# Binding the tail fiber protein of Immutovirus: a strand, a helix and the residues between

The target is a tail fiber protein from Immutovirus, perhaps only one domain of it. Phages commonly use tail fibers to recognize their hosts. The binder is a minibinder of 94 residues. Every structure here, and every gain, loss or tie, is a computed estimate; none has been measured.

Target sequence: MNPLDDFKLHIERLDSPGVSAIEITPSNSTPLVKVSRAIYIGGSGDLVVEMLGGQTPITFVGVSAGCVLPIRVTKVLESTSATNLVALY

Starting binder sequence: SVEVTVRRDKNGNLIVDVEDDDGPTGLKARASFKPAKDPDKDGVLTLTFTDRGRTQTMRQAVPPGTSDRDLIALARDHSRLMARIMGYPVKPPQ

Here is the predicted structure of the unmutated complex.
């Protein structure tokens, strides 16, 4: 089973009428406008996030460009080196 | 079934291996918790997840004094998260 194909199935449910996509500017101080359902990675690198219900930030090391991560994120921190990030709601 | 193996190495790192021998690809994850030299500072949990020849790594600072039981629970929780990220089906919320 191709992991990206499974992710596409989840994206279809997120991309229903009424689902929005908002570009993310990493910020240590400003959280996302609402909790994400997924994060799109346009440029590869490390993604540093605060997760819903989490106590300390998690670093996803070296995530690939074109990935969509099905993670519930409240904030993307400035130490993130991945680029062209989009929150999916 | 999921097999969880726990050991501590000679450097004091807690090693947690998670393997699902019933899974379609032989899911394997290894978490390593390295305590800080200063006992008042955060240690680092590193989890490496391998599926179908693909590897993904996550890191998280872990407060000092976190018990081995809690570290093992974090490793299990993070293994499930990484399975989702690597493309196992994500079940809808109940």
């Amino acid at each position: 089973m191709n992991p990206l194909d499974d992710f596409k199935l989840h994206i279809e449910r997120l991309d229903s009428p009424g689902v929005s996509a908002i570009e993310i500017t990493p910020s240590n101080s400003t959280p996302l406008v609402k909790v994400s359902r997924a994060i799109y990675i346009g440029g590869s690198g490390d993604l540093v996030v605060e997760m819903l219900g989490g106590q300390t930030p998690i670093t996803f090391v070296g995530v690939s460009a074109g990935c969509v991560l099905p993670i519930r994120v409240t904030k993307v921190l400035e130490s993130t080196s991945a680029t062209n990030l989009v929150a999916l709601y | 079934s999921v097999e969880v193996t726990v050991r501590r190495d000679k450097n004091g790192n807690l090693i947690v291996d998670v393997e699902d021998d019933d899974g379609p690809t032989g899911l394997k994850a290894r978490a390593s918790f390295k305590p800080a030299k200063d006992p008042d500072k955060d240690g680092v949990l590193t989890l490496t997840f391998t599926d179908r020849g693909r590897t993904q790594t996550m890191r998280q600072a872990v407060p000092p004094g976190t018990s081995d039981r809690d570290l093992i629970a974090l490793a299990r929780d993070h293994s499930r998260l990484m399975a989702r990220i690597m493309g196992y089906p994500v079940k809808p919320p109940q």

The site on the target is mostly nonpolar. Its strands offer M51, I58, T59, F60, L69 and I71, and its loops offer Q55, T56, P57, V61, V63 and P70. The binder meets it with two elements. Its strand 5 runs alongside the target: T57 and R59 pair backbone to backbone with the target's V61 and T59, the side chains of Q56 and Q60 hydrogen-bond to the backbones of V61 and T56, and M58 covers I58 and F60. Its helix 1 lays L81, M82 and I85 over M51, F60 and I71, while R84 rests on P70.

Each step below changes the incumbent, the best design so far. Try to answer each question before reading on.

## Strand 5 and the near face of the helix

H78 sits on the binder's helix, where it only grazes the target's I58. Does binding survive H78->D intact? No, it is predicted to weaken. D78 has no lasting contact with the target, and Q60 loses its hydrogen bond to the backbone of T56. A likely reason is that a negative charge gains little beside nonpolar I58. The starting design remains the incumbent.

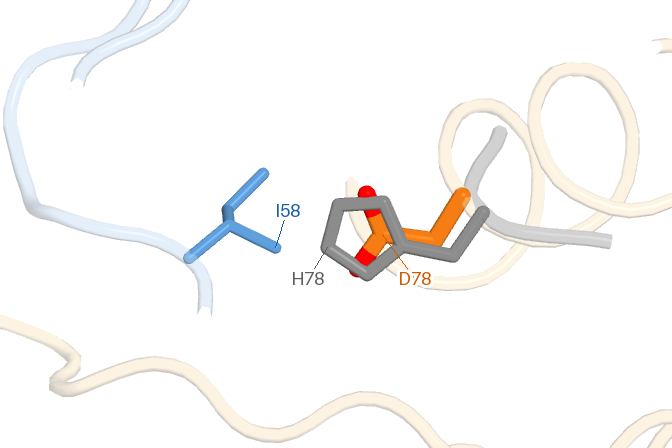
Close-up of H78->D, with the old side chain in gray, the new one in orange and the target's I58 in blue. These views use one predicted model apiece and draw its polar contacts as dashes; the text counts only contacts that most of the models share.

Q60, on the binder's strand, hydrogen-bonds to both the backbone and the side chain of T56 and rests against I58. What is the effect of Q60->Y on binding? Negative, and by a large predicted margin. The model cannot settle on a reliable arrangement for this variant, so there are no contacts to interpret. The bulk of the aromatic ring may be too much here. The incumbent stays.

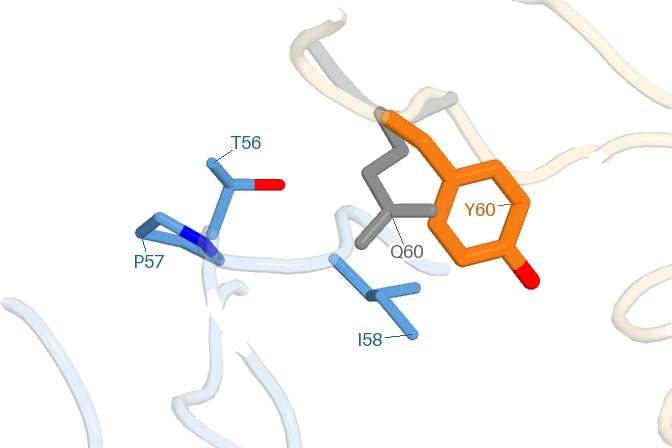
Close-up of Q60->Y, laid onto the earlier design's pose, with the target's T56, P57 and I58.

One residue back, R59 pairs with the target's T59 through its backbone and lies against V61. Does the R59->Y variant bind less or more avidly than the incumbent? Much less avidly, by prediction. Again the modelled complex is too uncertain to read. Tyrosine gives up the positive charge for a ring, but which of the two matters is unclear. The change is dropped.

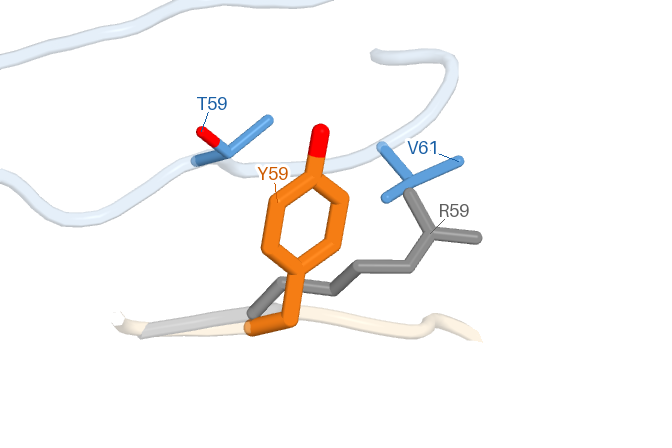
Close-up of R59->Y, with the target's T59 and V61.

Back to Q60, with its hydrogen bonds to T56 and its packing on I58. Does binding survive Q60->K intact? No, it is predicted to weaken greatly. Yet K60 keeps every one of those contacts, so they do not explain the loss. The new positive charge is the obvious difference, and perhaps an unwelcome one. The incumbent is unchanged.

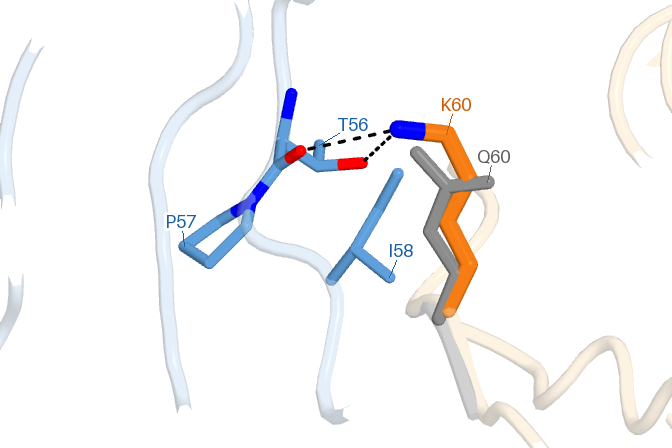
Close-up of Q60->K, with the target's T56, P57 and I58.

R54 is also on strand 5, but has no lasting contact with the target. What does R54->F do to binding? Something negative, the prediction says. F54 makes no lasting contact either, so the interface offers no explanation. The incumbent holds.

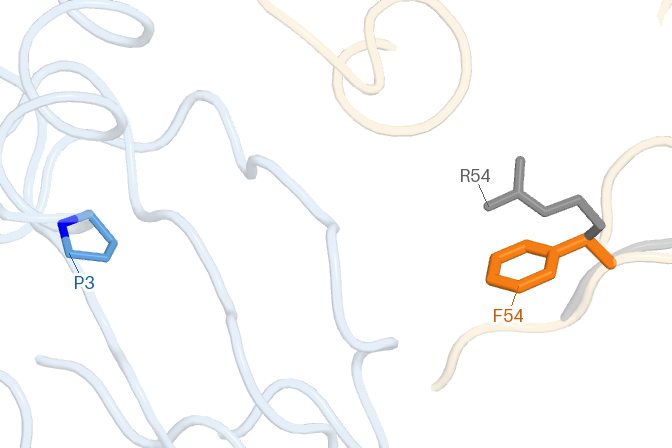
Close-up of R54->F, with the target's P3.

## The helix over F60 and I71

I85, on the binder's helix, packs against the target's F60 and I71. May I ask whether the I85->Y variant binds less or more avidly than the incumbent? Less avidly, according to the model. The binder shifts, and Y85 now lies against C67, L69 and P70. On the strand, Q60 starts to pack on T56 but loses its hydrogen bond to that residue's side chain, and A61 loses its backbone hydrogen bond to T56. The larger ring probably does not fit where isoleucine did. I85 stays.

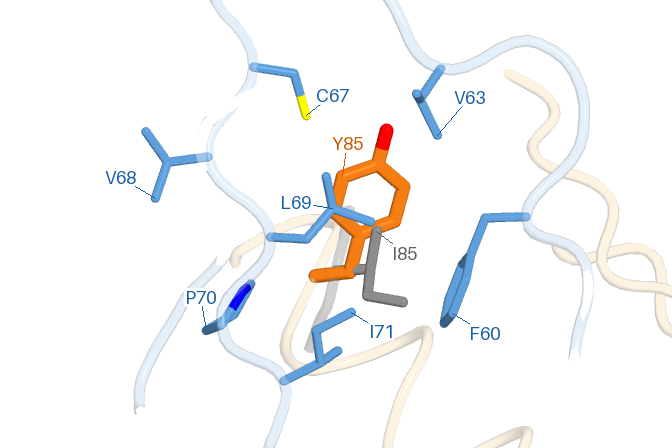
Close-up of I85->Y, with the target's F60, V63, C67, V68, L69, P70 and I71.

The same I85, with the same two partners, can also be made smaller. Does binding survive I85->V intact? Yes, and it is predicted to improve. The binder shifts again. V85 touches F60, L69, P70 and I71 only lightly, and M58 no longer packs on F60. The contacts thin out, so they do not account for the gain; a smaller nonpolar side chain may simply fit more easily. V85 is carried forward in the new incumbent.

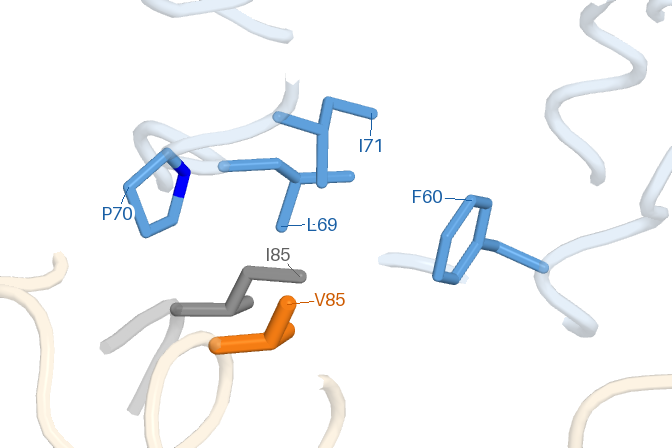
Close-up of I85->V, with the target's F60, L69, P70 and I71.

## The strand's end and the residues around it

A61 follows Q60 on strand 5, and its backbone hydrogen-bonds to T56. What is the effect of A61->P? Negative, as predicted. P61 keeps that hydrogen bond and even adds packing on T56, so the contacts do not explain the loss. The incumbent keeps A61.

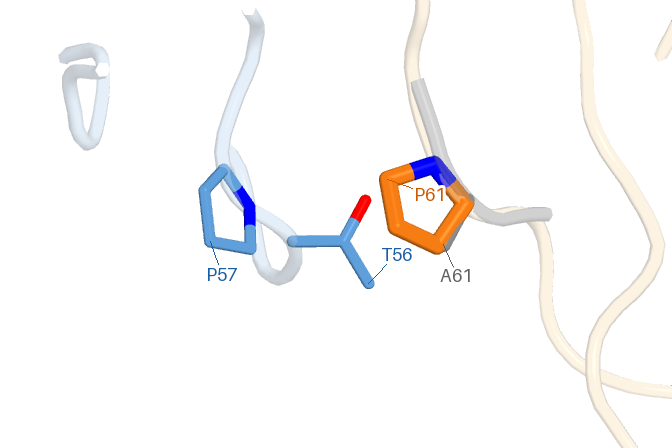
Close-up of A61->P, with the target's T56 and P57.

R59 still pairs with T59 through its backbone. Would the R59->K variant bind less or more avidly than the incumbent? About equally avidly, the model suggests. The pairing persists, and K59 also packs on V61. Both side chains are long and positively charged, which probably makes the exchange easy. With no gain, the incumbent stays.

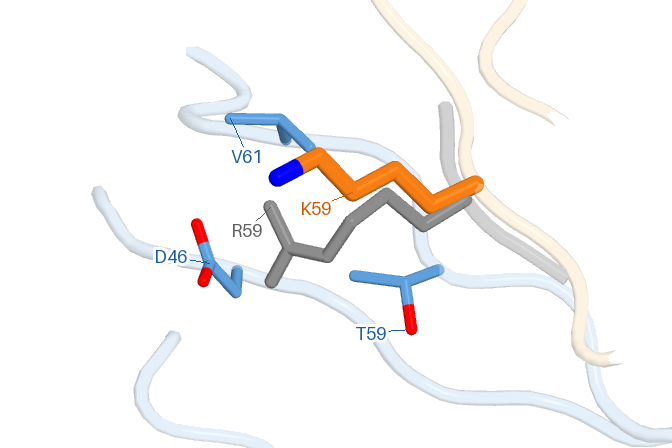
Close-up of R59->K, with the target's D46, T59 and V61.

Now four changes arrive together. Q60 hydrogen-bonds to T56 and packs on I58, M82 covers F60 from the helix, V90 in a loop touches C67, and P92 in the same region has no lasting contact. Does binding survive Q60->K/M82->S/V90->M/P92->T intact? No, a large loss is predicted. K60 keeps its contacts, S82 and M90 lose theirs, T92 makes none, and M58 packs on F60 again. Small, polar serine is a poor replacement for methionine beside an aromatic ring, but the loss cannot be assigned to any one change. None is kept.

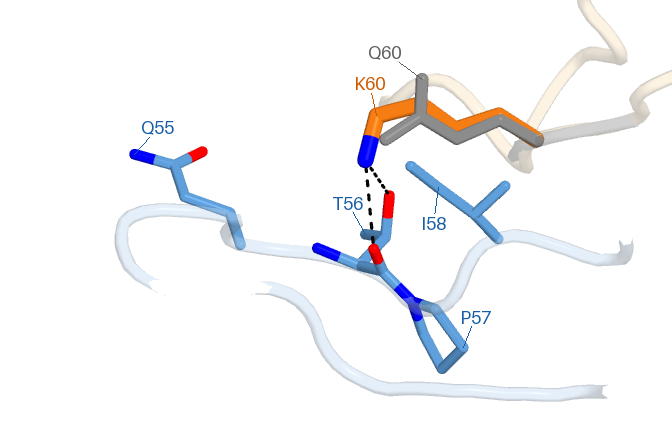
Close-up of Q60->K, with the target's Q55, T56, P57 and I58.

G26 lies in a binder loop, without lasting contact with the target. What does G26->D do? Something positive, by prediction. D26 does not reach the target either. The binder shifts, and L81 stops packing on F60, so the contacts leave the gain unexplained. D26 joins V85 in the new incumbent.

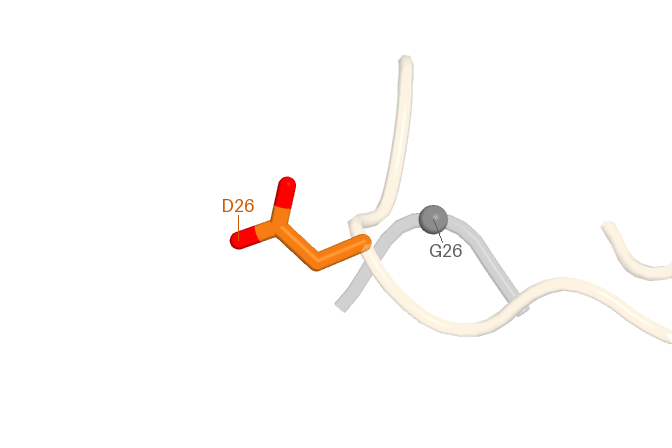
Close-up of G26->D, with no target residue close enough to be drawn.

In this incumbent, Q60 hydrogen-bonds to the backbone of T56 and packs on T56 and I58. Does the Q60->V variant bind less or more avidly? Less avidly, the prediction says. V60 only brushes T56, P57 and I58, and its nonpolar side chain cannot replace the hydrogen bond, a plausible reason for the loss. Q60 stays.

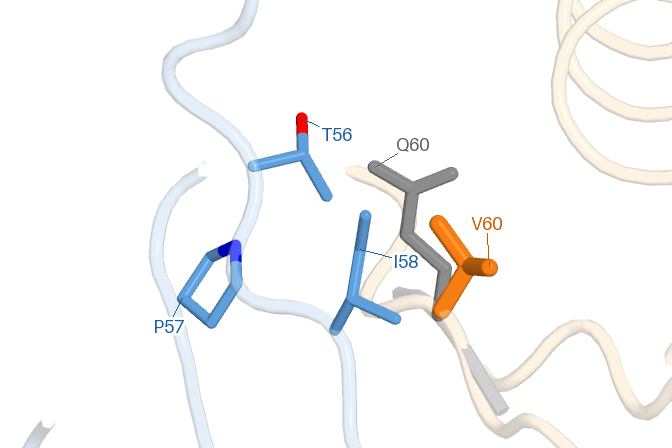
Close-up of Q60->V, with the target's T56, P57 and I58.

I72 is on the helix but has no lasting contact with the target. Does binding survive I72->V intact? Yes, it is predicted to be about the same. V72 makes no contact of its own, though R84 gains a hydrogen bond to the backbone of P70. The two side chains are similar in size and polarity, which fits the small effect. The incumbent stays.

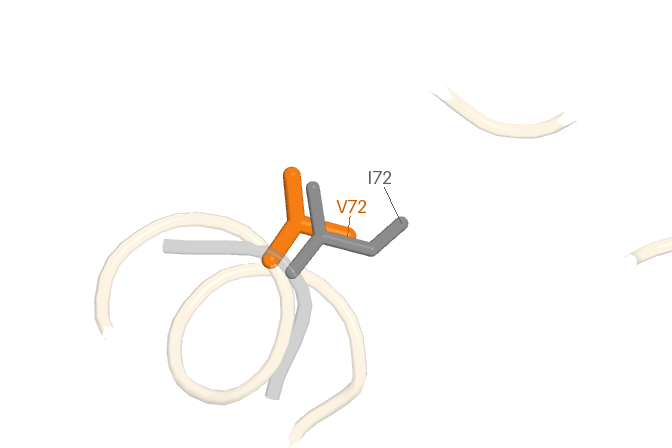
Close-up of I72->V, with no target residue close enough to be drawn.

## Strand and helix together

Another group of four includes two changes already seen alone. V18, on strand 2, has no lasting contact; A61 grazes T56 and P57; H78 packs on I58; L81 packs on M51 and I71. What is the effect of V18->A/A61->P/H78->D/L81->I? Positive, in the model's estimate. P61 makes a backbone hydrogen bond to T56 and packs on it, I81 covers M51 and F60, D78 merely grazes I58, and A18 touches nothing. Q60 trades packing on T56 for a hydrogen bond to it, and P63 now packs there too. Better coverage of T56 and F60 may help, but no single change can take the credit. All four are carried forward.

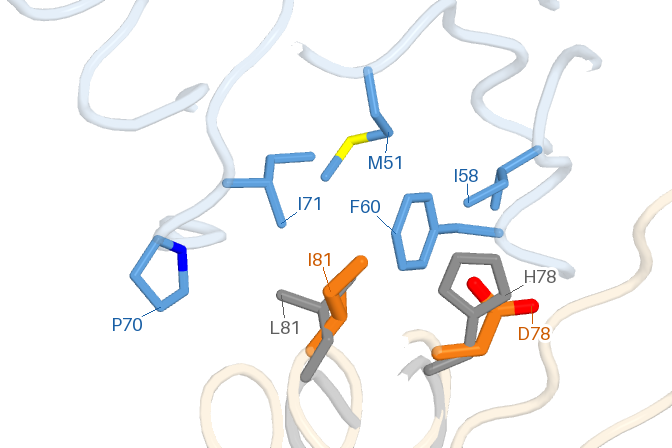
Close-up of L81->I and H78->D, with the target's M51, I58, F60, P70 and I71.

T57 pairs with V61 backbone to backbone and packs against it. May I ask whether the T57->I variant binds less or more avidly than the incumbent? Equally avidly, or nearly so, by prediction. I57 keeps both contacts. The pairing does not depend on the side chain, and a nonpolar residue suits V61, which probably explains the tie. T57 remains.

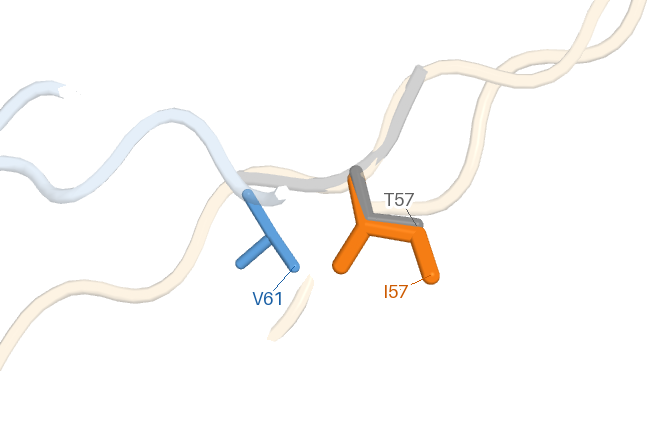
Close-up of T57->I, with the target's V61.

One more group spans both elements. R59 pairs with T59 and packs on V61, Q60 hydrogen-bonds to T56 and packs on I58, P63 packs on T56, and I81 packs on M51 and F60. Does binding survive R59->A/Q60->A/P63->A/I81->T intact? No, it is predicted to weaken. A59 keeps only the backbone pairing, A60 only the packing on I58, A63 touches nothing, and T81 just skims M51, F60 and I71. P61 also loses its contacts with T56. Shorter side chains probably cover the site less well, though the shares of the loss cannot be separated. The incumbent stands.

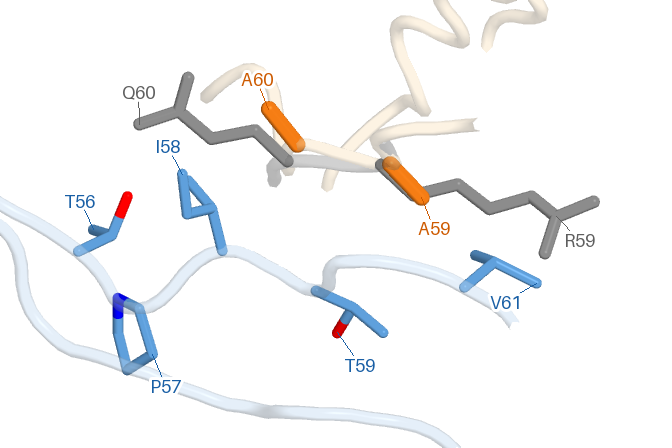
Close-up of R59->A and Q60->A, with the target's T56, P57, I58, T59 and V61.

R59->K returns, this time on the newer incumbent, where R59 both pairs with T59 and packs on V61. What is its effect? Neutral, the model predicts. K59 keeps both contacts, again consistent with two long, positively charged side chains being interchangeable. R59 stays.

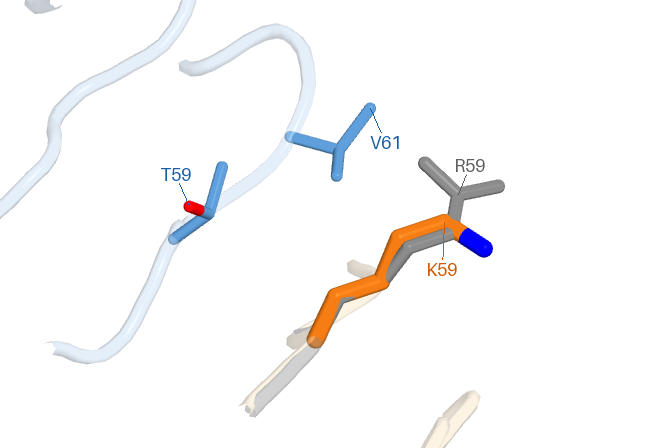
Close-up of R59->K, with the target's T59 and V61.

## The whole interface

The best design is therefore the incumbent that carries I85->V, G26->D, V18->A, A61->P, H78->D and L81->I. It is predicted to bind far better than the starting design, and its modelled interface is a confident one.

Final binder sequence: SVEVTVRRDKNGNLIVDAEDDDGPTDLKARASFKPAKDPDKDGVLTLTFTDRGRTQTMRQPVPPGTSDRDLIALARDDSRIMARVMGYPVKPPQ

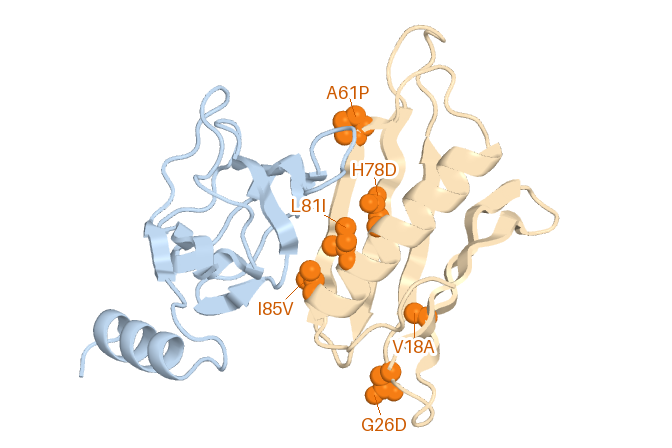
The whole final complex, with the target in pale blue, the binder in pale orange and the side chains that differ from the start as orange spheres.

What does this target want from a binder? The predictions favor a strand that pairs with V61 and T59, backed by a helix that covers M51 and F60 with nonpolar side chains.

On the strand, position 60 is the most demanding: glutamine is favored, while tyrosine, lysine and valine are each predicted to lose, even though lysine keeps the contacts. Position 59 accepts arginine or lysine but not tyrosine; alanine has appeared only within a losing group. Position 57 tolerates threonine or isoleucine against V61. Q56 and M58 make contacts throughout the final interface but are never varied, so their needs remain untested.

At T56, proline at 61 is a conditional choice, predicted to hurt alone and to belong to a winning group later. Aspartate at 78 follows the same pattern. Neither is a general rule.

On the helix, position 85 favors the smaller valine over isoleucine, and tyrosine is best avoided. Isoleucine at 81 and methionine at 82 suit the nonpolar surface around F60; small polar replacements there appear only in losing groups, so caution is warranted rather than certainty. Finally, residues away from the interface deserve attention too: G26->D is predicted to help and R54->F to hurt, for reasons the contacts do not reveal.